Researcher: The target is a PemK-like, MazF-like toxin from a type II toxin-antitoxin system in Bacillales: MYVEIGDIFWFDVTYPSTGETETRPVVIIDIIDDTPVFATFATITGSNIKDFNDRFDKWKVPLFQWEHAGLEKGSYVKANCIAQVEASAFKKEDYIGKIHPYDLKNVNKKVEEFINSEEDPW
The starting binder is a nanobody: DVQLVESGGGLVQPGGSLRLSCAASGDTSGILKTGWYRQAPGKQRELVATITFLGGTNYADSVKGRFTISRDNAKNTVYLQMNSLRPEDTAVYYCNAKKLIGLGPTEHYWGQGTLVTVSS

Backbone model:
Amino acid sequence: MYVEIGDIFWFDVTYPSTGETETRPVVIIDIIDDTPVFATFATITGSNIKDFNDRFDKWKVPLFQWEHAGLEKGSYVKANCIAQVEASAFKKEDYIGKIHPYDLKNVNKKVEEFINSEEDPW
Amino acid sequence: DVQLVESGGGLVQPGGSLRLSCAASGDTSGILKTGWYRQAPGKQRELVATITFLGGTNYADSVKGRFTISRDNAKNTVYLQMNSLRPEDTAVYYCNAKKLIGLGPTEHYWGQGTLVTVSS
Repeated sequence: MYVEIGDIFWFDVTYPSTGETETRPVVIIDIIDDTPVFATFATITGSNIKDFNDRFDKWKVPLFQWEHAGLEKGSYVKANCIAQVEASAFKKEDYIGKIHPYDLKNVNKKVEEFINSEEDPW
Repeated sequence: DVQLVESGGGLVQPGGSLRLSCAASGDTSGILKTGWYRQAPGKQRELVATITFLGGTNYADSVKGRFTISRDNAKNTVYLQMNSLRPEDTAVYYCNAKKLIGLGPTEHYWGQGTLVTVSS
């Protein structure tokens, strides 16, 4: 399966804190070598402006062009929830779309901030 | 596990240049950031430069404008180009990689170090 940076797929994510698996959109932010790919994702049910506590999550990055990317609702990328998997784990039928370049720039900036923060992922 | 091997150290005159290499082998998956640290005799190890998987770089103030970190992903190698070397740059230079390990916290891996001596 060929993948490109900025591709968004449905993907089964296992959360380290709970061990639960959910199918969520993830965005490809890096492709290294033949096999490994980094995937960072966020799906935020309801971009609810009334939840001010949600606004204080320093690792959430709003996707301003979420509809262009093929997402069904306002969404955020969680820059601290990054993982690397083999590109073969992605299936063509799970493809959603491509992140807008402006949103990708914001995601990459926040991911760099996260990496340099020395905080643990997830 | 990943193994890091530094090379390119040596003796150089003030004002000279050296290029250090850090070659990564083994399980190189999940590396988020690679960096150079240095330790002079009697001093604590200090950060020199880092590069993230996204290509963002960071430098210690003492080396800005003189040192450049870069990466060649095809060779799994990170370089430190050191120009306008000064006697105070004399140190053992260590490579460090910050790596994702499964679902847990990140881990740091260190190389053996390469000696750089700047002297007339």
How does it sit?

Modeller: Every structure and binding verdict here comes from prediction rather than measurement. With each chain numbered sequentially, CDR2 residues F53 and L54 cover a largely hydrophobic target patch around I29, V111 and I115. The binder's K33 and K98 form salt bridges with target E118, and CDR3 reaches toward target P16 and P121.

Researcher: What happens with L54H and G56K in CDR2?

Modeller: L54 rests against target N108, V111 and E112, and G56's backbone hydrogen-bonds to that glutamate. The candidate scores far below the starting design. Its placement is too uncertain for contacts to explain why.

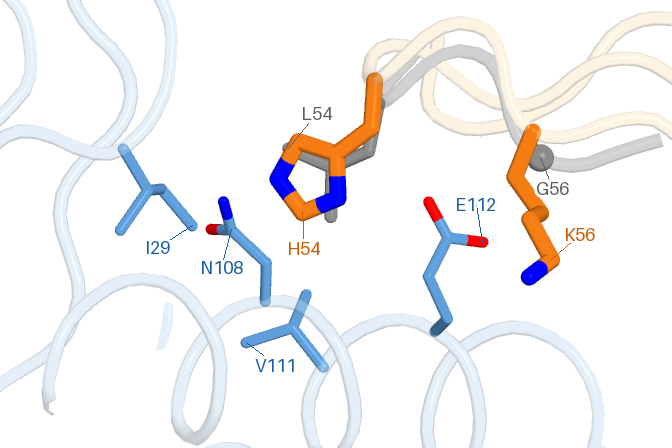
L54H and G56K near target I29, N108, V111 and E112, with old side chains gray, new ones orange and target residues blue. Only one of the repeated predictions is pictured each time, with dashes for its possible hydrogen bonds; the text counts only contacts that most of the models share.

Researcher: And G55N with G56Y?

Modeller: G55 only grazes target E112, G56's bonding partner. The pair is predicted to destabilize the complex. N55 finds no steady contact, while Y56 leans on target E112 without the backbone bond, a loss that may contribute.

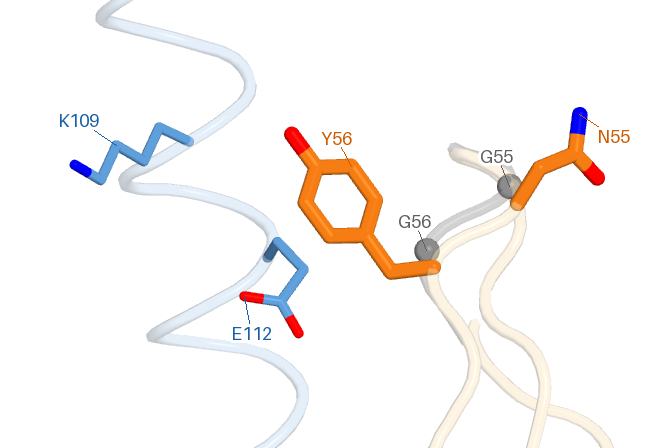
G56Y and G55N beside target K109 and E112.

Researcher: What about F53L with L103P?

Modeller: F53 touches target I29, D30, V111 and I115, and L103 in CDR3 meets target P16. This scores level with the start, which remains the current lead. L53 contacts target D30, T40 and I115; P103 keeps P16 and adds a backbone hydrogen bond to target W122. Gains and losses may cancel.

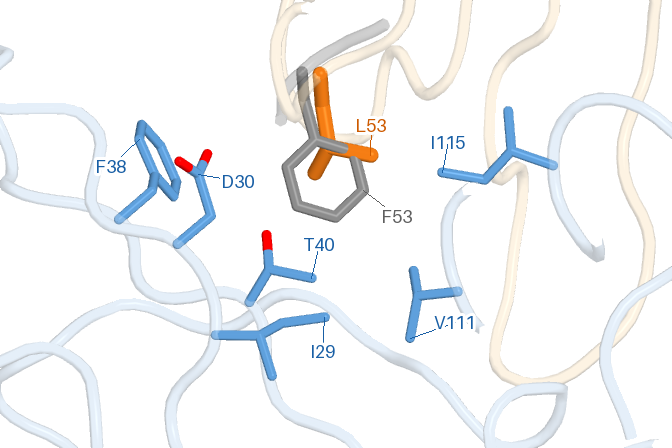
F53L among target I29, D30, T40, V111 and I115.

Researcher: Suppose F53L comes with K98R instead.

Modeller: F53 covers that same patch, while K98 in CDR3 pairs with target E118 and bonds to the backbone of target I115. This is expected to be a stronger binder and becomes the current lead. L53 sits as in the previous candidate. R98 bonds to the target backbone at I115, E118 and E119 and forms salt bridges with E118 and D120. Arginine's extra hydrogen-bond donors probably suit this acidic stretch, though the mutation isn't tested alone.

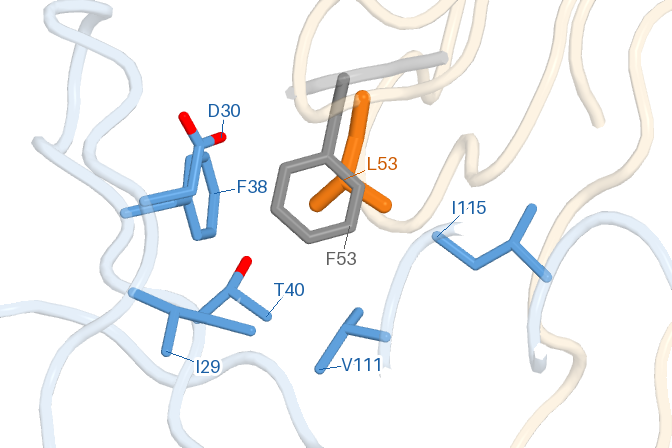
F53L with target D30, F38, T40 and I115.

Researcher: How do N58K and P105V fare on that background?

Modeller: N58 in CDR2 hardly reaches target N116, and P105 in CDR3 just brushes target D120. Together the mutations are predicted to stabilize the complex, so both carry forward. K58 lies against target N116, and V105 against target P16 and W122. Either could help by turning a marginal contact into real packing.

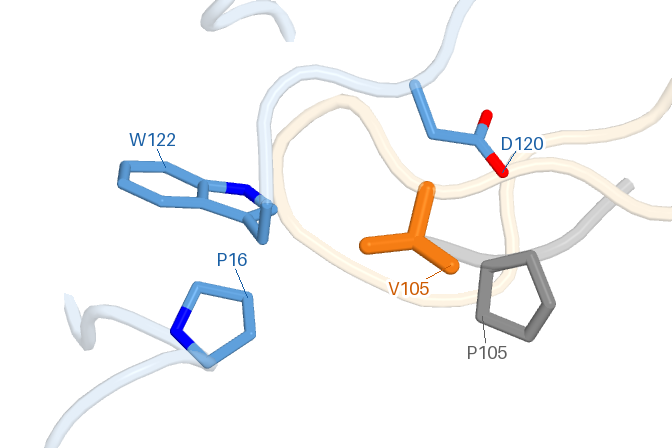
P105V near target P16, D120 and W122.

Researcher: What do G102D and V105P do?

Modeller: In CDR3, G102 skims target I82, and V105 has those P16 and W122 contacts. The candidate scores below the current lead. D102 has no steady partner, and P105 returns to target D120. Giving up nonpolar packing, or bringing charge near a hydrophobic surface, could account for it.

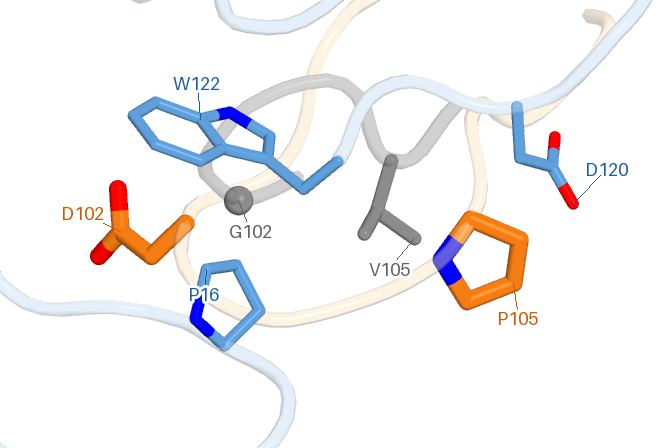
V105P and G102D with target P16, D120 and W122.

Researcher: And L53T with G56E?

Modeller: L53 sits against target D30 and T40, and G56 bonds to target E112. A weaker binder is expected. T53 hydrogen-bonds to target D30, but E56 loses the backbone bond and puts its negative charge beside target E112, suggesting repulsion.

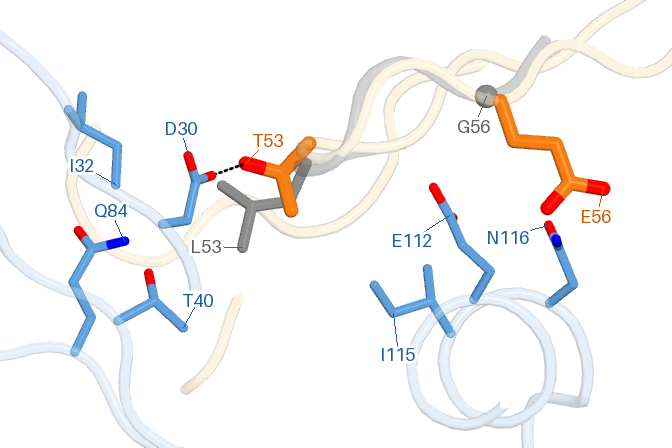
L53T and G56E near target D30, T40 and E112.

Researcher: How about L54Q and L100M?

Modeller: L54 touches target D30, N108 and V111; L100 in CDR3 covers target I82 and A83. These mutations are predicted to destabilize the complex. Q54 gains a hydrogen bond to target N108, M100 trades target I82 for P121, and the binder's G56 loses its bond. The new polar contact seems not to repay those losses.

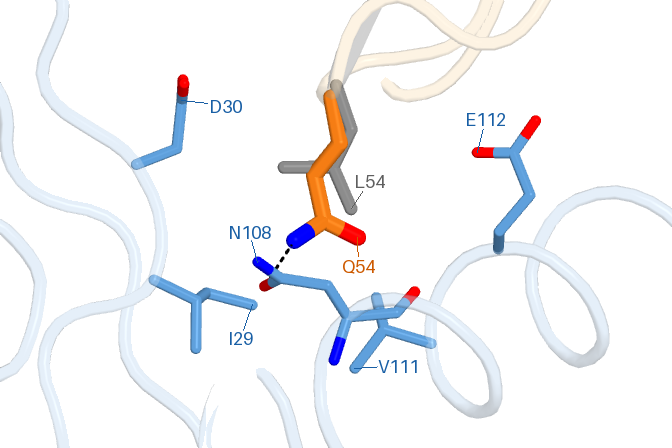
L54Q beside target D30, N108, V111 and E112.

Researcher: What comes of G30A with R98S?

Modeller: G30 in CDR1 bonds through its backbone to target Q84. R98 engages the target backbone at F114, I115 and E119, along with E118 and D120. This scores below the current lead. A30 keeps its bond, but S98 makes no steady contact, probably because serine is too short to reach.

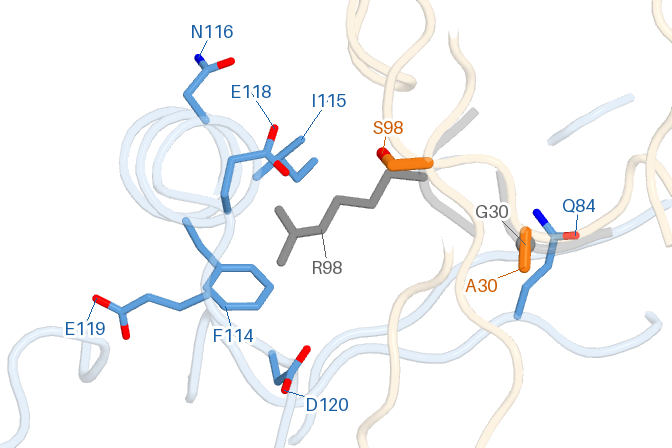
R98S and G30A with target Q84, F114, I115, E118 and D120.

Researcher: And G56I with G104I?

Modeller: G56 bonds to target E112, and G104 in CDR3 makes a backbone-to-backbone hydrogen bond with target I82. A much weaker binder is predicted. No reliable arrangement emerges, so crowding by the branched side chains is only a guess.

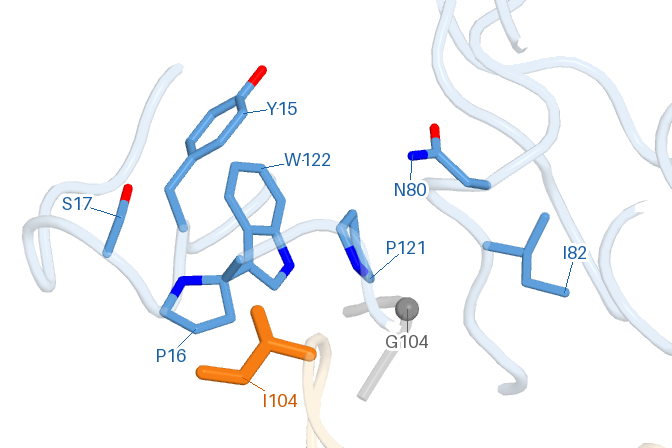
G104I laid onto the earlier design's pose, near target Y15, P16, I82 and W122.

Researcher: What about L53F and V105M?

Modeller: L53 meets target D30 and T40, and V105 meets target P16 and W122. The candidate scores below the current lead. F53 reaches target I29, D30, V111 and I115, and M105 keeps valine's partners. The binder's R98 loses its bond to target F114, but otherwise the contacts offer little explanation.

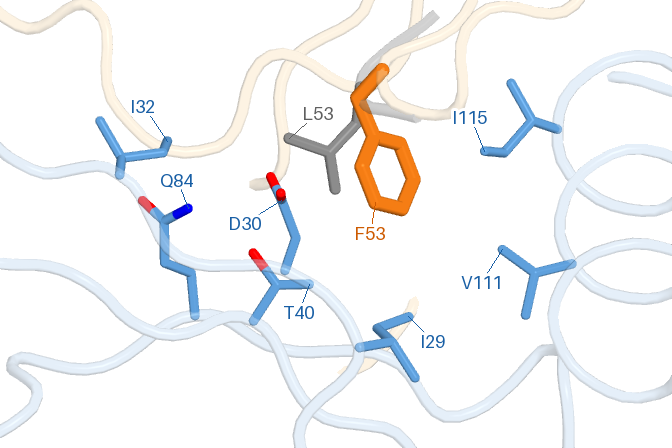
L53F among target I29, D30, T40, V111 and I115.

Researcher: Take L103V with G104I.

Modeller: L103 now nestles among target V13, Y15, P16, C81, I82 and W122, beside G104's bond to I82. The pair is predicted to destabilize the complex greatly. Both new residues touch only target P16 and W122, and the bond is gone. A side chain at 104 may keep the loop from seating.

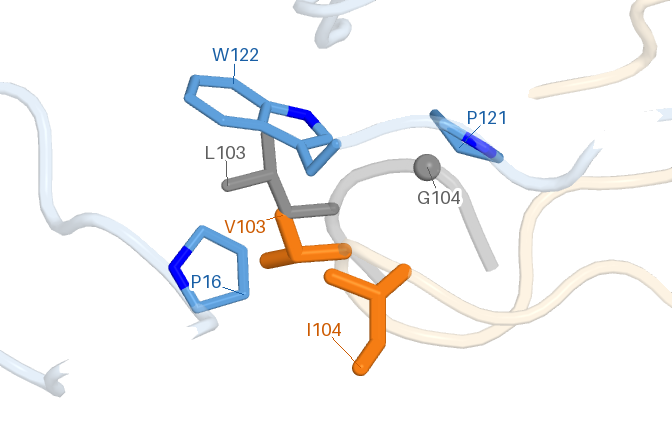
L103V and G104I near target P16, P121 and W122, with the old binder laid onto the new pose.

Researcher: And T34M with L103I?

Modeller: T34 in CDR1 has no steady target contact, and L103 occupies that hydrophobic pocket. This scores above the current lead and replaces it. I103 keeps most of the pocket, exchanging target W122 for A83, while M34 still lacks a partner. In the binder's framework, Y37 now meets target P121 and W122, and K75 forms a salt bridge with target D30. Either mutation might improve the overall seating.

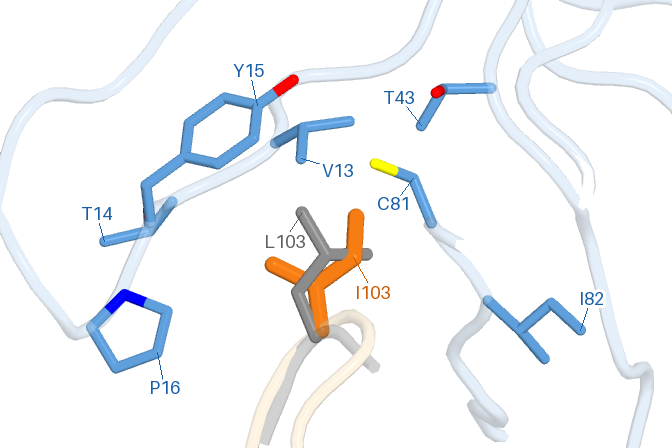
L103I among target V13, Y15, P16, C81 and I82.

Researcher: How do G55I and G56D compare?

Modeller: G55 lightly brushes target E112, and G56 bonds to it. This is expected to be a weaker binder. I55 adds little contact. D56 hydrogen-bonds to target N116 but sits close to E112, so like charges probably repel again.

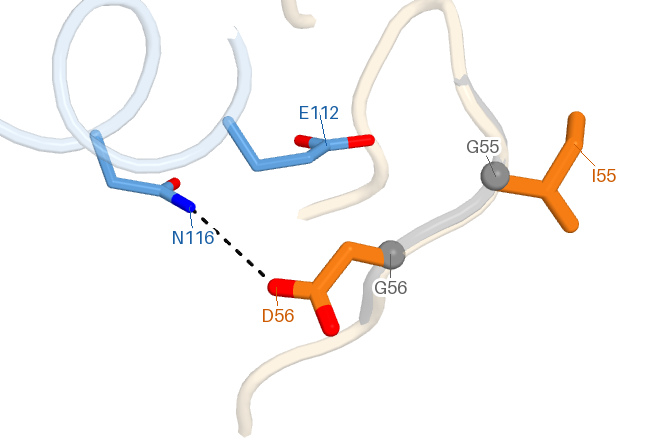
G56D and G55I beside target E112 and N116.

Researcher: What about G30D with L53F?

Modeller: G30 bonds to target Q84, and L53 touches target D30 and T40. The result scores far below the current lead. The binder's new D30 keeps the bond, and F53 contacts target D30, V111 and I115. Binder K33 loses its salt bridge to target E118, which may matter, though the size of the drop is unexplained.

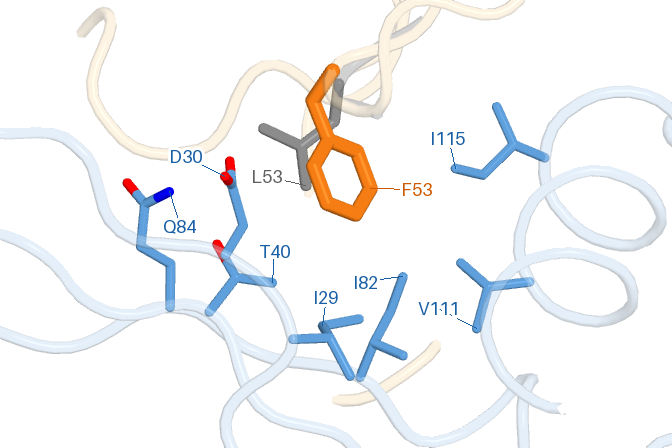
L53F with target D30, T40, Q84, V111 and I115.

Researcher: And G56L with R98Y?

Modeller: G56 bonds to target E112; R98 bonds to the target backbone at F114 and I115 and pairs with E118. Predicted binding is essentially unchanged, and the current lead stays. L56 preserves the backbone bond, while Y98 lies against target E118 and bonds to its backbone. Both positions seem to tolerate replacements that maintain hydrogen bonding.

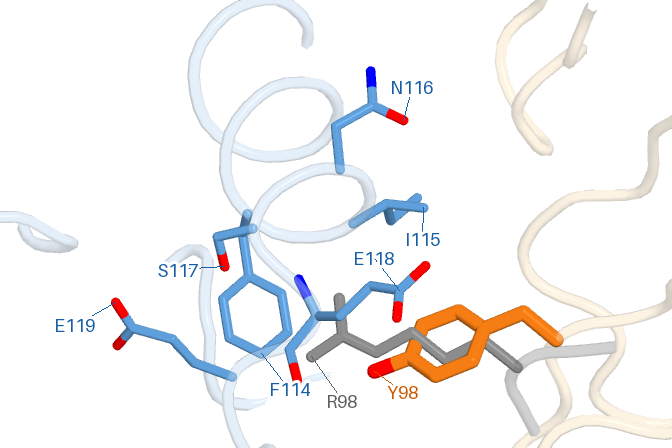
R98Y near target F114, I115, N116 and E118.

Researcher: What happens with N96T and G104N?

Modeller: N96 in CDR3 scarcely touches target P121, and G104 bonds to target I82. The mutations are predicted to destabilize the complex. The binder shifts, T96 has no steady contact, and N104 lies against target P16 and W122 without the bond. Glycine may be what allows the backbones to meet.

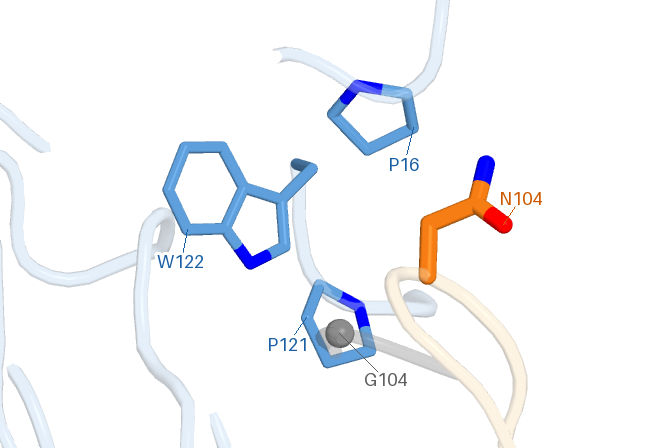
G104N near target P16, P121 and W122, with the old binder laid onto the new pose.

Researcher: Which design comes out best overall?

Modeller: The one carrying T34M, F53L, N58K, K98R, L103I and P105V, which scores far above the start and has a confidently predicted interface: DVQLVESGGGLVQPGGSLRLSCAASGDTSGILKMGWYRQAPGKQRELVATITLLGGTKYADSVKGRFTISRDNAKNTVYLQMNSLRPEDTAVYYCNARKLIGIGVTEHYWGQGTLVTVSS

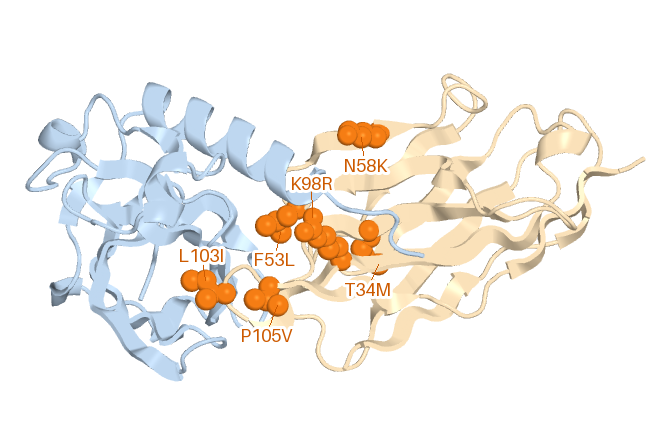
The whole final complex, with the target pale blue, the binder pale orange and side chains that differ from the start as orange spheres.

Researcher: So what does this target want from a binder?

Modeller: The mutations come in pairs, so individual preferences are inferences. The predictions favor aliphatic CDR3 side chains, L100, I103 and V105, against the target surface around P16 and I82, with glycine at 104 for the backbone bond. They favor a long hydrogen-bond donor such as arginine at 98, alongside K33, facing target E118. In CDR2, they favor leucines at 53 and 54, possibly lysine at 58, and a residue at 56 that keeps its backbone bond to target E112. They disfavor acidic residues at 56, polar replacements at 53 and 54, a short side chain at 98, and added bulk at 104.